The target is large ribosomal subunit protein uL24 from Xanthomonas oryzae pv. oryzae.

Target sequence: MANRIKKGDQVVINTGKDKGKQGEVLRVDGDRVIVSNANLIKRHTKPNPQAGVAGGVVEREASIHISNVNIVNPATGKGERVGFKVLEDGRKLRVFRSSGEALDA

Starting binder: SELEELVEFLYNFALIPEEYFESPEGKKRYEKLTREKAKRLQEKGISYEQINEGAFILDDIMEEKGVKNKKEIAKEFKRQFKEKFNQ

Folding the sequences together gives this model.
């Protein structure tokens, strides 16, 4: 699986409760990503009396499978699929599959 | 066959992480080898358009099936590639 999605990419969610939501990729973890303010879950933090931590409920972004996000194409404003292009000089370049335009100019 | 050479090229190319190119010299050497292999495919009748469409096909298969079963991935790649280009 190629590195199609990188930290800092603007993406749109394709499925679930957050469908249509846009956000920035905070982290890539194999075939899953963390997208800012998306797929929020509640976590219970355990008390730690030695450190003075009382515990509580914290919302955190859970990971999302990369098949469920698309990179936003700034030219169209829409989430579009990204692939790889092999250049004649041997470089590997990310491109929008619909237009062939490069992401990393 | 040229199709077997194509899937081998794309599979290996897709799996190499960018962090393996820790020096500019190593990166240039790898890019040269990649260029030479792509040129060989073109000499065997595989256009750059076909190489790059093949990359999309392979990427979809790997996303669905994962990357571990190379033989199954190659079999499905050949089936889809032939369907698209060899009708």
């Amino acid at each position: 699986m190629a590195n199609r999605i990188k930290k800092g990419d603007q993406v749109v969610i394709n499925t679930g409760k957050d469908k249509g939501k846009q956000g920035e990729v905070l982290r890539v973890d194999g075939d899953r990503v963390i997208v800012s303010n998306a797929n929020l879950i509640k976590r219970h933090t355990k008390p730690n009396p030695q450190a003075g931590v009382a515990g509580g409920v914290v919302e955190r972004e859970a990971s999302i499978h990369i098949s469920n996000v698309n990179i936003v194409n700034p030219a169209t404003g829409k989430g579009e699929r990204v692939g790889f292009k092999v250049l004649e000089d041997g470089r590997k370049l990310r491109v929008f599959r619909s237009s062939g335009e490069a992401l990393d100019a | 066959s040229e199709l077997e050479e194509l899937v081998e090229f794309l599979y290996n190319f897709a799996l190499i992480p960018e962090e393996y190119f820790e020096s500019p010299e190593g990166k240039k050497r790898y890019e040269k080898l990649t260029r030479e292999k792509a040129k060989r495919l073109q000499e065997k009748g595989i256009s750059y358009e076909q190489i790059n469409e093949g990359a999309f096909i392979l990427d979809d298969i790997m996303e669905e099936k994962g990357v571990k079963n190379k033989k199954e991935i190659a079999k499905e790649f050949k089936r889809q590639f032939k369907e698209k280009f060899n009708q």

All structures and binding outcomes here were predicted by computer, not measured.

Trial 1 was A14L+R35Y. The binder's A14 had grazed target K92, while R35 lay against E88 and D89, hydrogen-bonding to the D89 backbone. The pair likely favored complex formation by a wide margin and became the current lead. L14 reached target F84 and bonded to K92 through its backbone, Y35 rested on D89, and binder Y48 gained hydrogen bonds to the V86 and E88 backbones. Added hydrophobic contact plausibly helped, though neither swap was isolated.

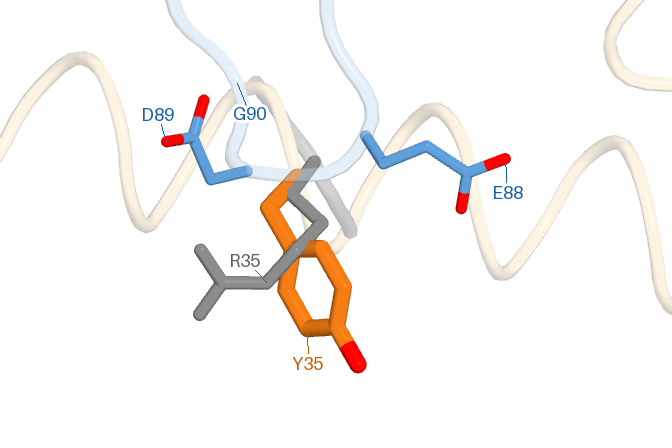
R35Y beside target E88, D89 and G90, with the old side chain gray, the new one orange and target residues blue. Here and below, any dashes link polar atoms that lie close in one sampled model; the text counts only contacts that most of the models share.

Trial 2, E19K+D60W, replaced a hydrogen bond partner of target N3 and an aspartate salt-bridged to R81 and R97. Against the target, this variant was predicted to perform worse than the current lead. K19 found no steady partner and W60 only brushed the arginines, which probably need a negative charge opposite them.

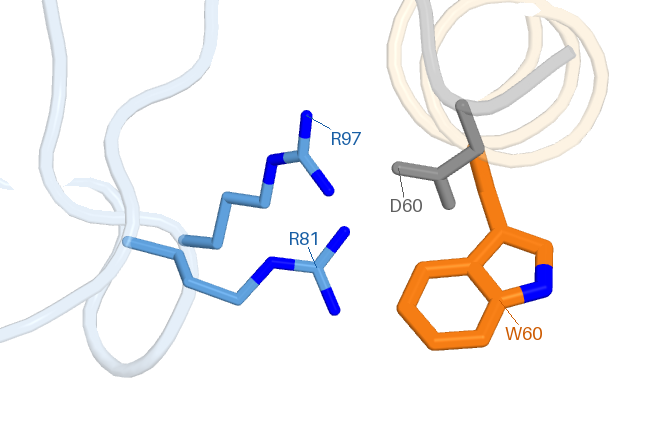
D60W with target R81 and R97.

Trial 3 was F13W+D59K. F13 had sat against target K85, V86 and K92, and D59 paired with R4. The modelled variant engaged the target less strongly than the current lead did. W13 kept those contacts and added F84, while K59 moved to V82, G83 and F84. Trading a salt bridge for a positive charge near arginines seemed the likelier cost.

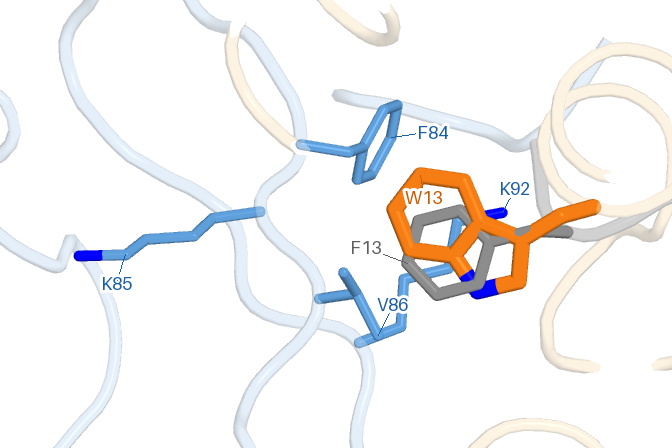
F13W among target F84, K85, V86 and K92.

Trial 4, F13D+E31W, changed the same phenylalanine and a glutamate lying on target G90 and R91. The swaps likely disfavored complex formation heavily. W31 kept the glutamate's neighbors, and D13 salt-bridged to K92 but left K85 and V86. An exposed charge pair apparently could not replace the ring's packing.

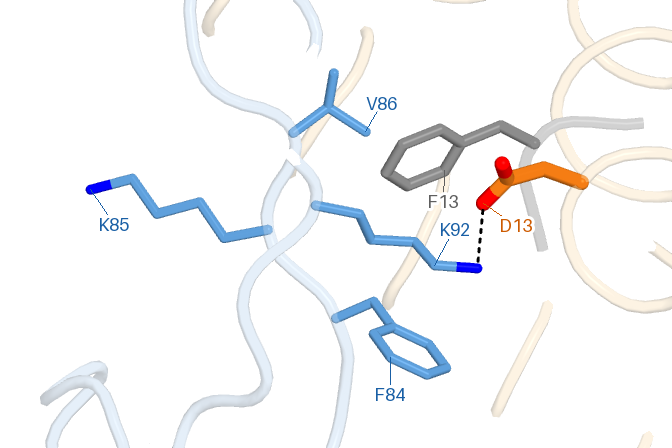
F13D with target F84, K85, V86 and K92.

Trial 5 was P17M+E31M, at a loop proline skimming target A2 and N3 and the glutamate on G90 and R91. Predicted performance fell below the current lead's. Both methionines kept the old contacts, although binder E18 lost its salt bridge to K6. Removing proline may have loosened the loop, but the contacts gave no clear explanation.

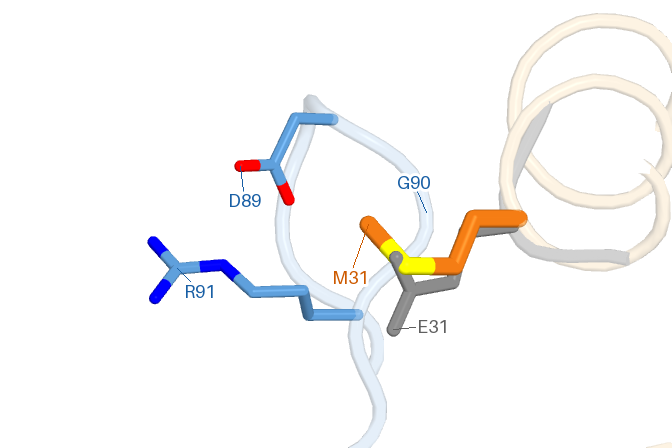
E31M beside target D89, G90 and R91.

Trial 6, L14E+E19R, altered the leucine on target F84 and the glutamate bonded to N3. In the prediction, this binder engaged less strongly than the current lead. E14 made only glancing contacts, R19 made no lasting ones, and binder F13 slipped off K85. A carboxylate is probably a poor partner for the F84 ring.

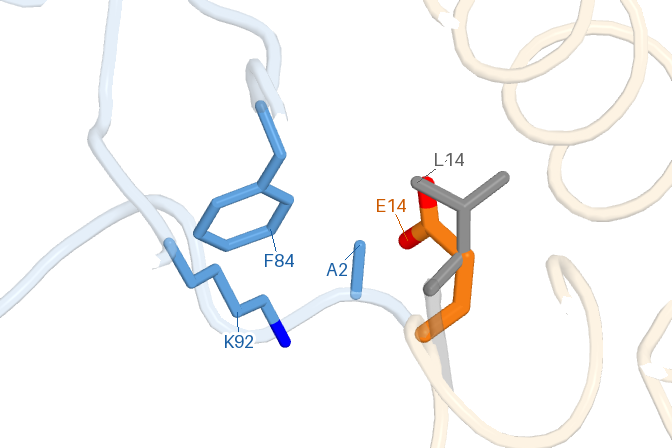
L14E near target A2, F84 and K92.

Trial 7 was I16Q+Y48F. The I16 backbone had bonded to target K92, and Y48 lay along V86, L87 and E88, with hydrogen bonds to the backbone there. The pair likely left complex formation about unchanged and was not kept. Q16 only grazed K92, while F48 preserved the packing without the hydrogen bonds, suggesting that the ring mattered more than the hydroxyl.

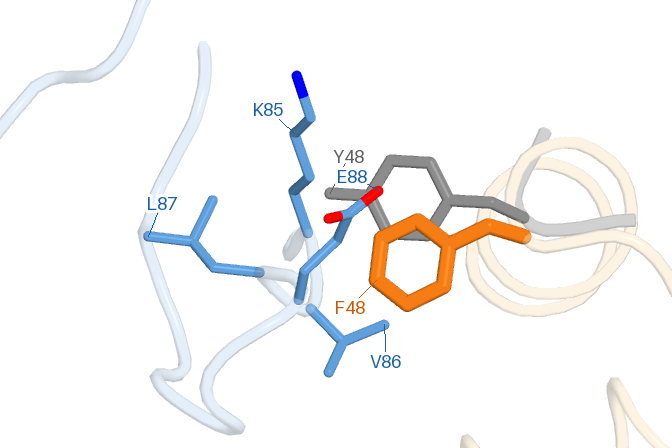
Y48F along target K85, V86, L87 and E88.

Trial 8, L14W+P17V, changed the leucine against target F84 and the proline near A2 and N3. The variant was expected to perform worse than the current lead. V17 touched K92, W14 left F84 for A2, and binder F13 lost K85. The indole may have been too bulky for leucine's place.

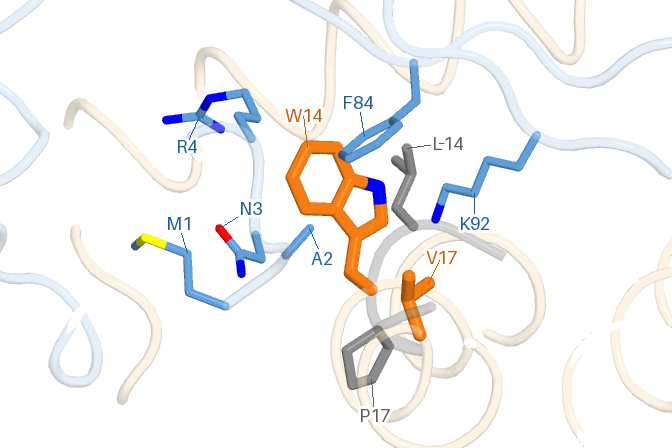
L14W+P17V with target M1, A2, N3, R4, F84 and K92.

Trial 9 was E18K+Y35E. E18 had salt-bridged to target K6, and Y35 rested on D89. The variant's computed engagement roughly matched that of the current lead, which stayed in place. K18 just reached N3 and E35 still touched D89, so neither the salt bridge nor this ring appeared essential.

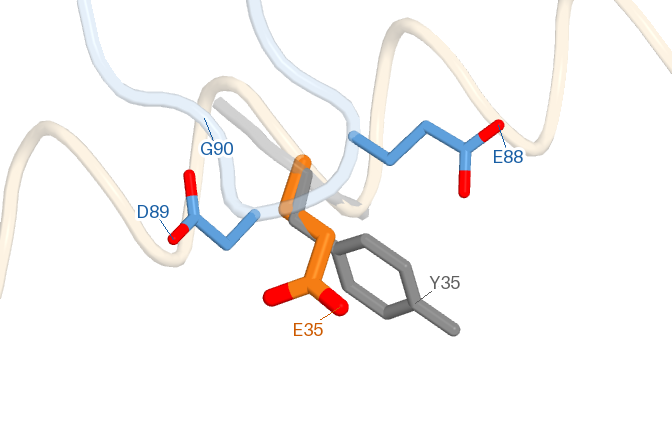
Y35E beside target E88, D89 and G90.

Trial 10, E31M+F56Q, replaced the glutamate on target G90 and R91 and a phenylalanine covering G83, V95 and R97. This likely disfavored complex formation. M31 kept its neighbors, but Q56 left G83 and V95 and only skimmed F84 and R97. A polar amide probably covered that patch poorly, though E31M may have contributed.

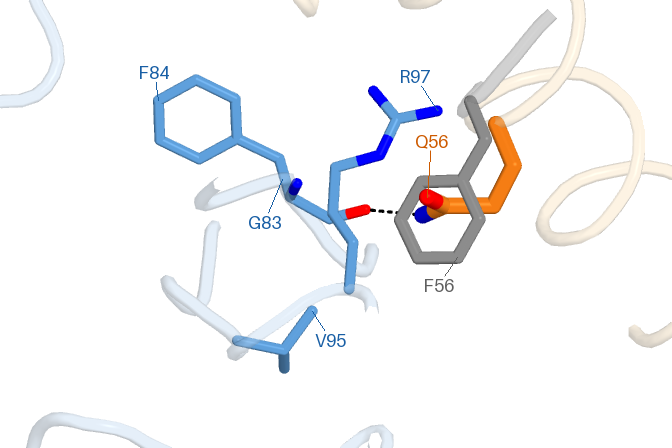
F56Q with target G83, F84, V95 and R97.

Trial 11 was N52G+F56M. N52 had leaned on target K85 and hydrogen-bonded to the V86 backbone, one helical turn from F56 on its patch. The predicted performance was far below the current lead's. No reliable pose emerged, so new contacts could not be read. Glycine cannot make that side-chain bond and tends to weaken helices, which may have compounded the loss of the ring.

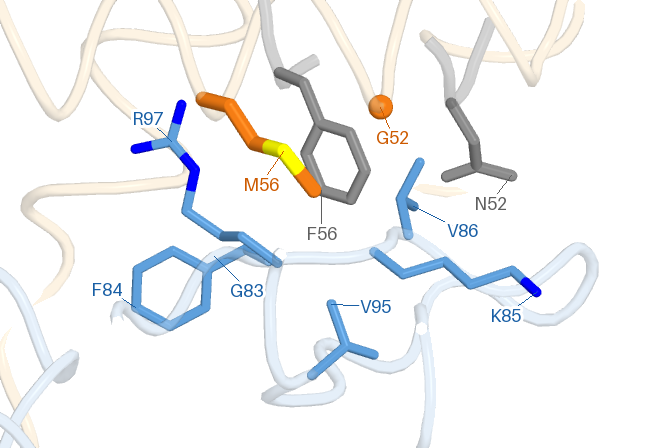
N52G+F56M with target G83, F84, K85, V86, V95 and R97.

Trial 12, Y48D+F56L, exchanged the rings lying on target V86 to E88 and on G83, V95 and R97. The modelled binder engaged much less strongly than the current lead. D48 sat close to the like-charged E88, and L56 retained only R97. Repulsion and lost packing probably added up.

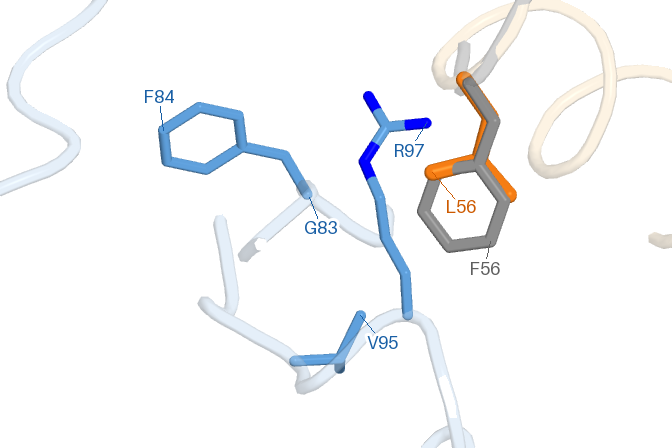
F56L with target G83, F84, V95 and R97.

Trial 13 was E18Y+E31K, at the glutamates touching target K6 and the G90 and R91 pair. The swaps likely favored complex formation, and this variant became the current lead. Y18 settled among R4, K6, F84, K92 and R94, hydrogen-bonded to D104 and made a backbone bond with N3. K31 lay on D89 and G90. The tyrosine's broad contact, largely with long basic side chains, seemed the main gain, although lysine near acidic D89 may also have helped.

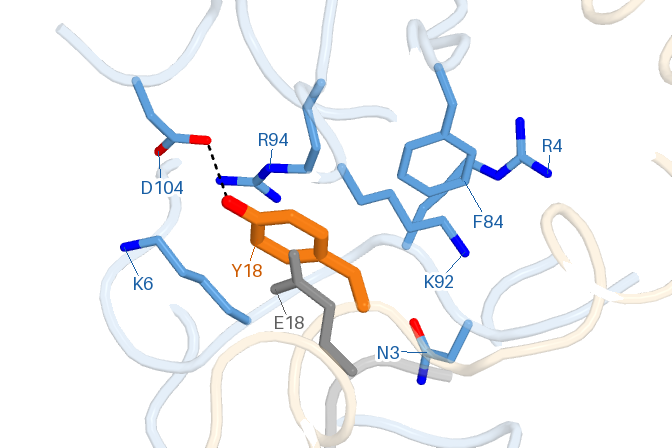
E18Y among target N3, R4, K6, F84, K92, R94 and D104, with the old binder laid onto the new pose.

Trial 14, Y18W+D59E, changed that tyrosine and the aspartate now bridging target R4 and R81. The variant was predicted to fare worse than the current lead. W18 kept much of the packing but lost R4 and D104, while E59 paired with R4 and R97 instead of R81. Both sites may be sensitive to size as well as chemistry.

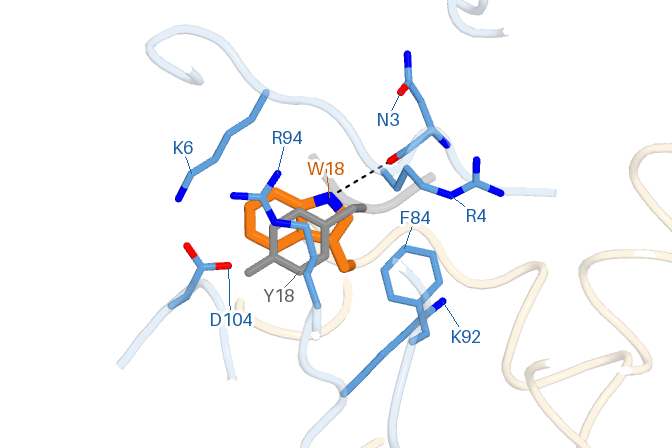
Y18W among target N3, R4, K6, F84, K92, R94 and D104.

Trial 15 was Y35A+D59L. Y35 had lain on target E88 and D89, and D59 paired with R4 and R81. Computed engagement was weaker than the current lead's. A35 kept only D89, and L59 merely brushed V82, G83 and F84. Since position 35 had tolerated glutamate, the lost salt bridges were the likelier cause.

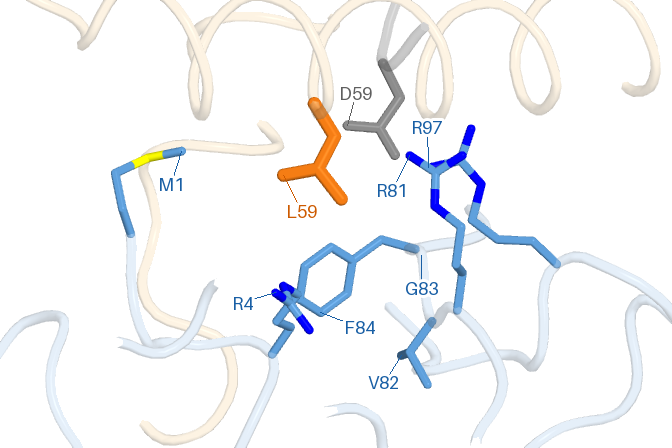
D59L with target M1, R4, R81, V82, G83, F84 and R97.

Trial 16, L14F+Y48K, replaced the leucine on target F84 and the tyrosine on V86 and E88. The pair likely disfavored complex formation strongly. F14 still met F84, but binder F13 lost F84 and K85. K48 salt-bridged to E88 and gave up V86, so a complementary charge apparently did not make up for disturbed packing.

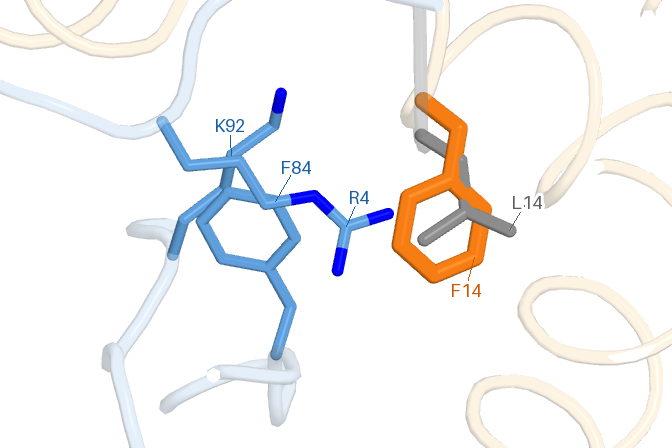
L14F near target R4, F84 and K92.

Trial 17 was F21K+Y48F, at rings resting on target R91 and K92 and on V86 and E88, respectively. Against the target, the variant was predicted to do far worse than the current lead. F48 held its contacts, whereas K21 hardly reached K92, and binder Y18 lost its hold on N3 and R4. Y48F had been tolerated on the earlier lead, which pointed to F21K, a positive charge facing basic residues.

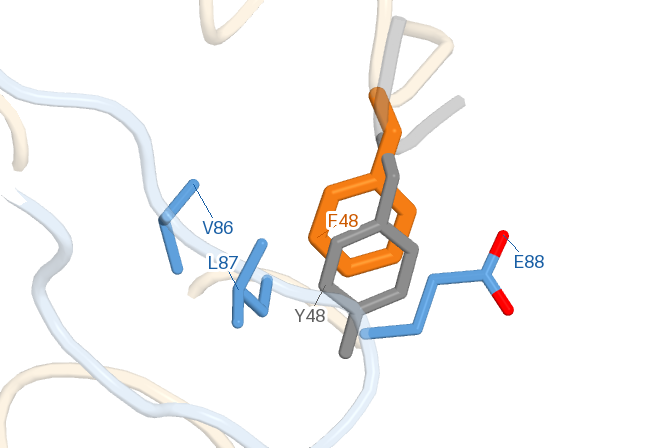
Y48F along target V86, L87 and E88.

Trial 18, L14Q+D60W, changed the leucine on target F84 and the aspartate bridging R81 and R97. The modelled variant engaged far less strongly than the current lead. Q14 stayed on F84 and made a backbone bond to K92, but W60 only grazed R97 and binder F13 lost K85. Losing the salt bridges probably hurt again, perhaps along with the added polarity beside F84.

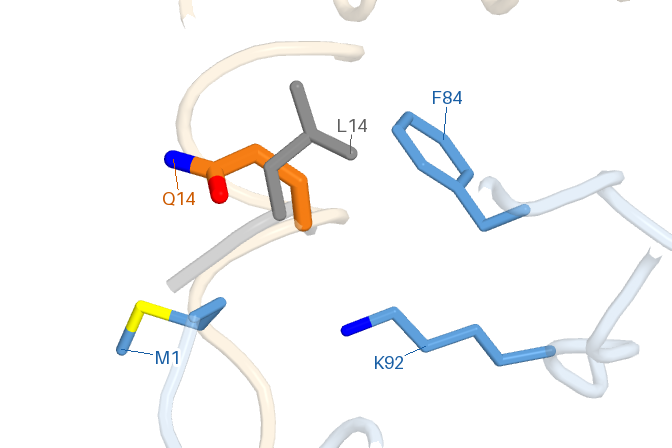
L14Q near target M1, F84 and K92.

The best design overall was that of trial 13, carrying A14L+E18Y+E31K+R35Y, with a confidently modelled interface and far better predicted binding than the start.

Final binder: SELEELVEFLYNFLLIPYEYFESPEGKKRYKKLTYEKAKRLQEKGISYEQINEGAFILDDIMEEKGVKNKKEIAKEFKRQFKEKFNQ

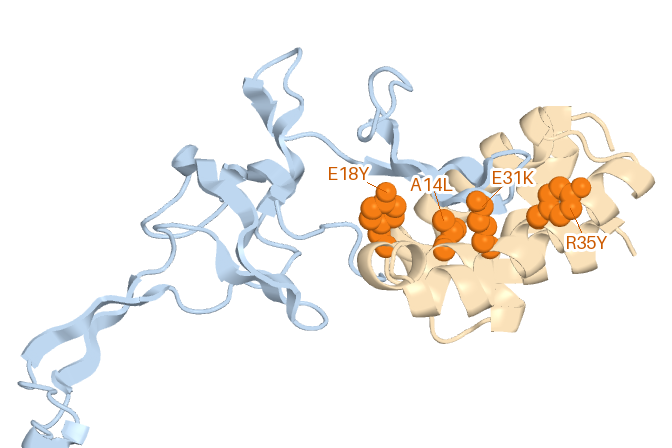
The whole final complex, with the target pale blue, the binder pale orange and the side chains that differ from the start as orange spheres.

Allowing for the fact that every swap came paired, the predictions favor a binder that covers the target's strands with rings and meets its arginine cluster with acids. They favor aromatics at binder position 13 on target F84 to V86 and K92, at 21 on R91 and K92, at 48 on V86 and E88, and at 56 on G83, V95 and R97. Position 14 suits a medium-sized hydrophobe such as leucine against F84, 18 a tyrosine reaching D104, and 52 an asparagine bonding to the V86 backbone. Aspartates at 59 and 60 complement R4, R81 and R97, while lysine fits at 31 and position 35 appears tolerant. The predictions argue against trading those rings for charged or smaller side chains, even to gain a salt bridge, against extra bulk or polarity at 14, and against neutralizing or reversing the charges at 59 and 60.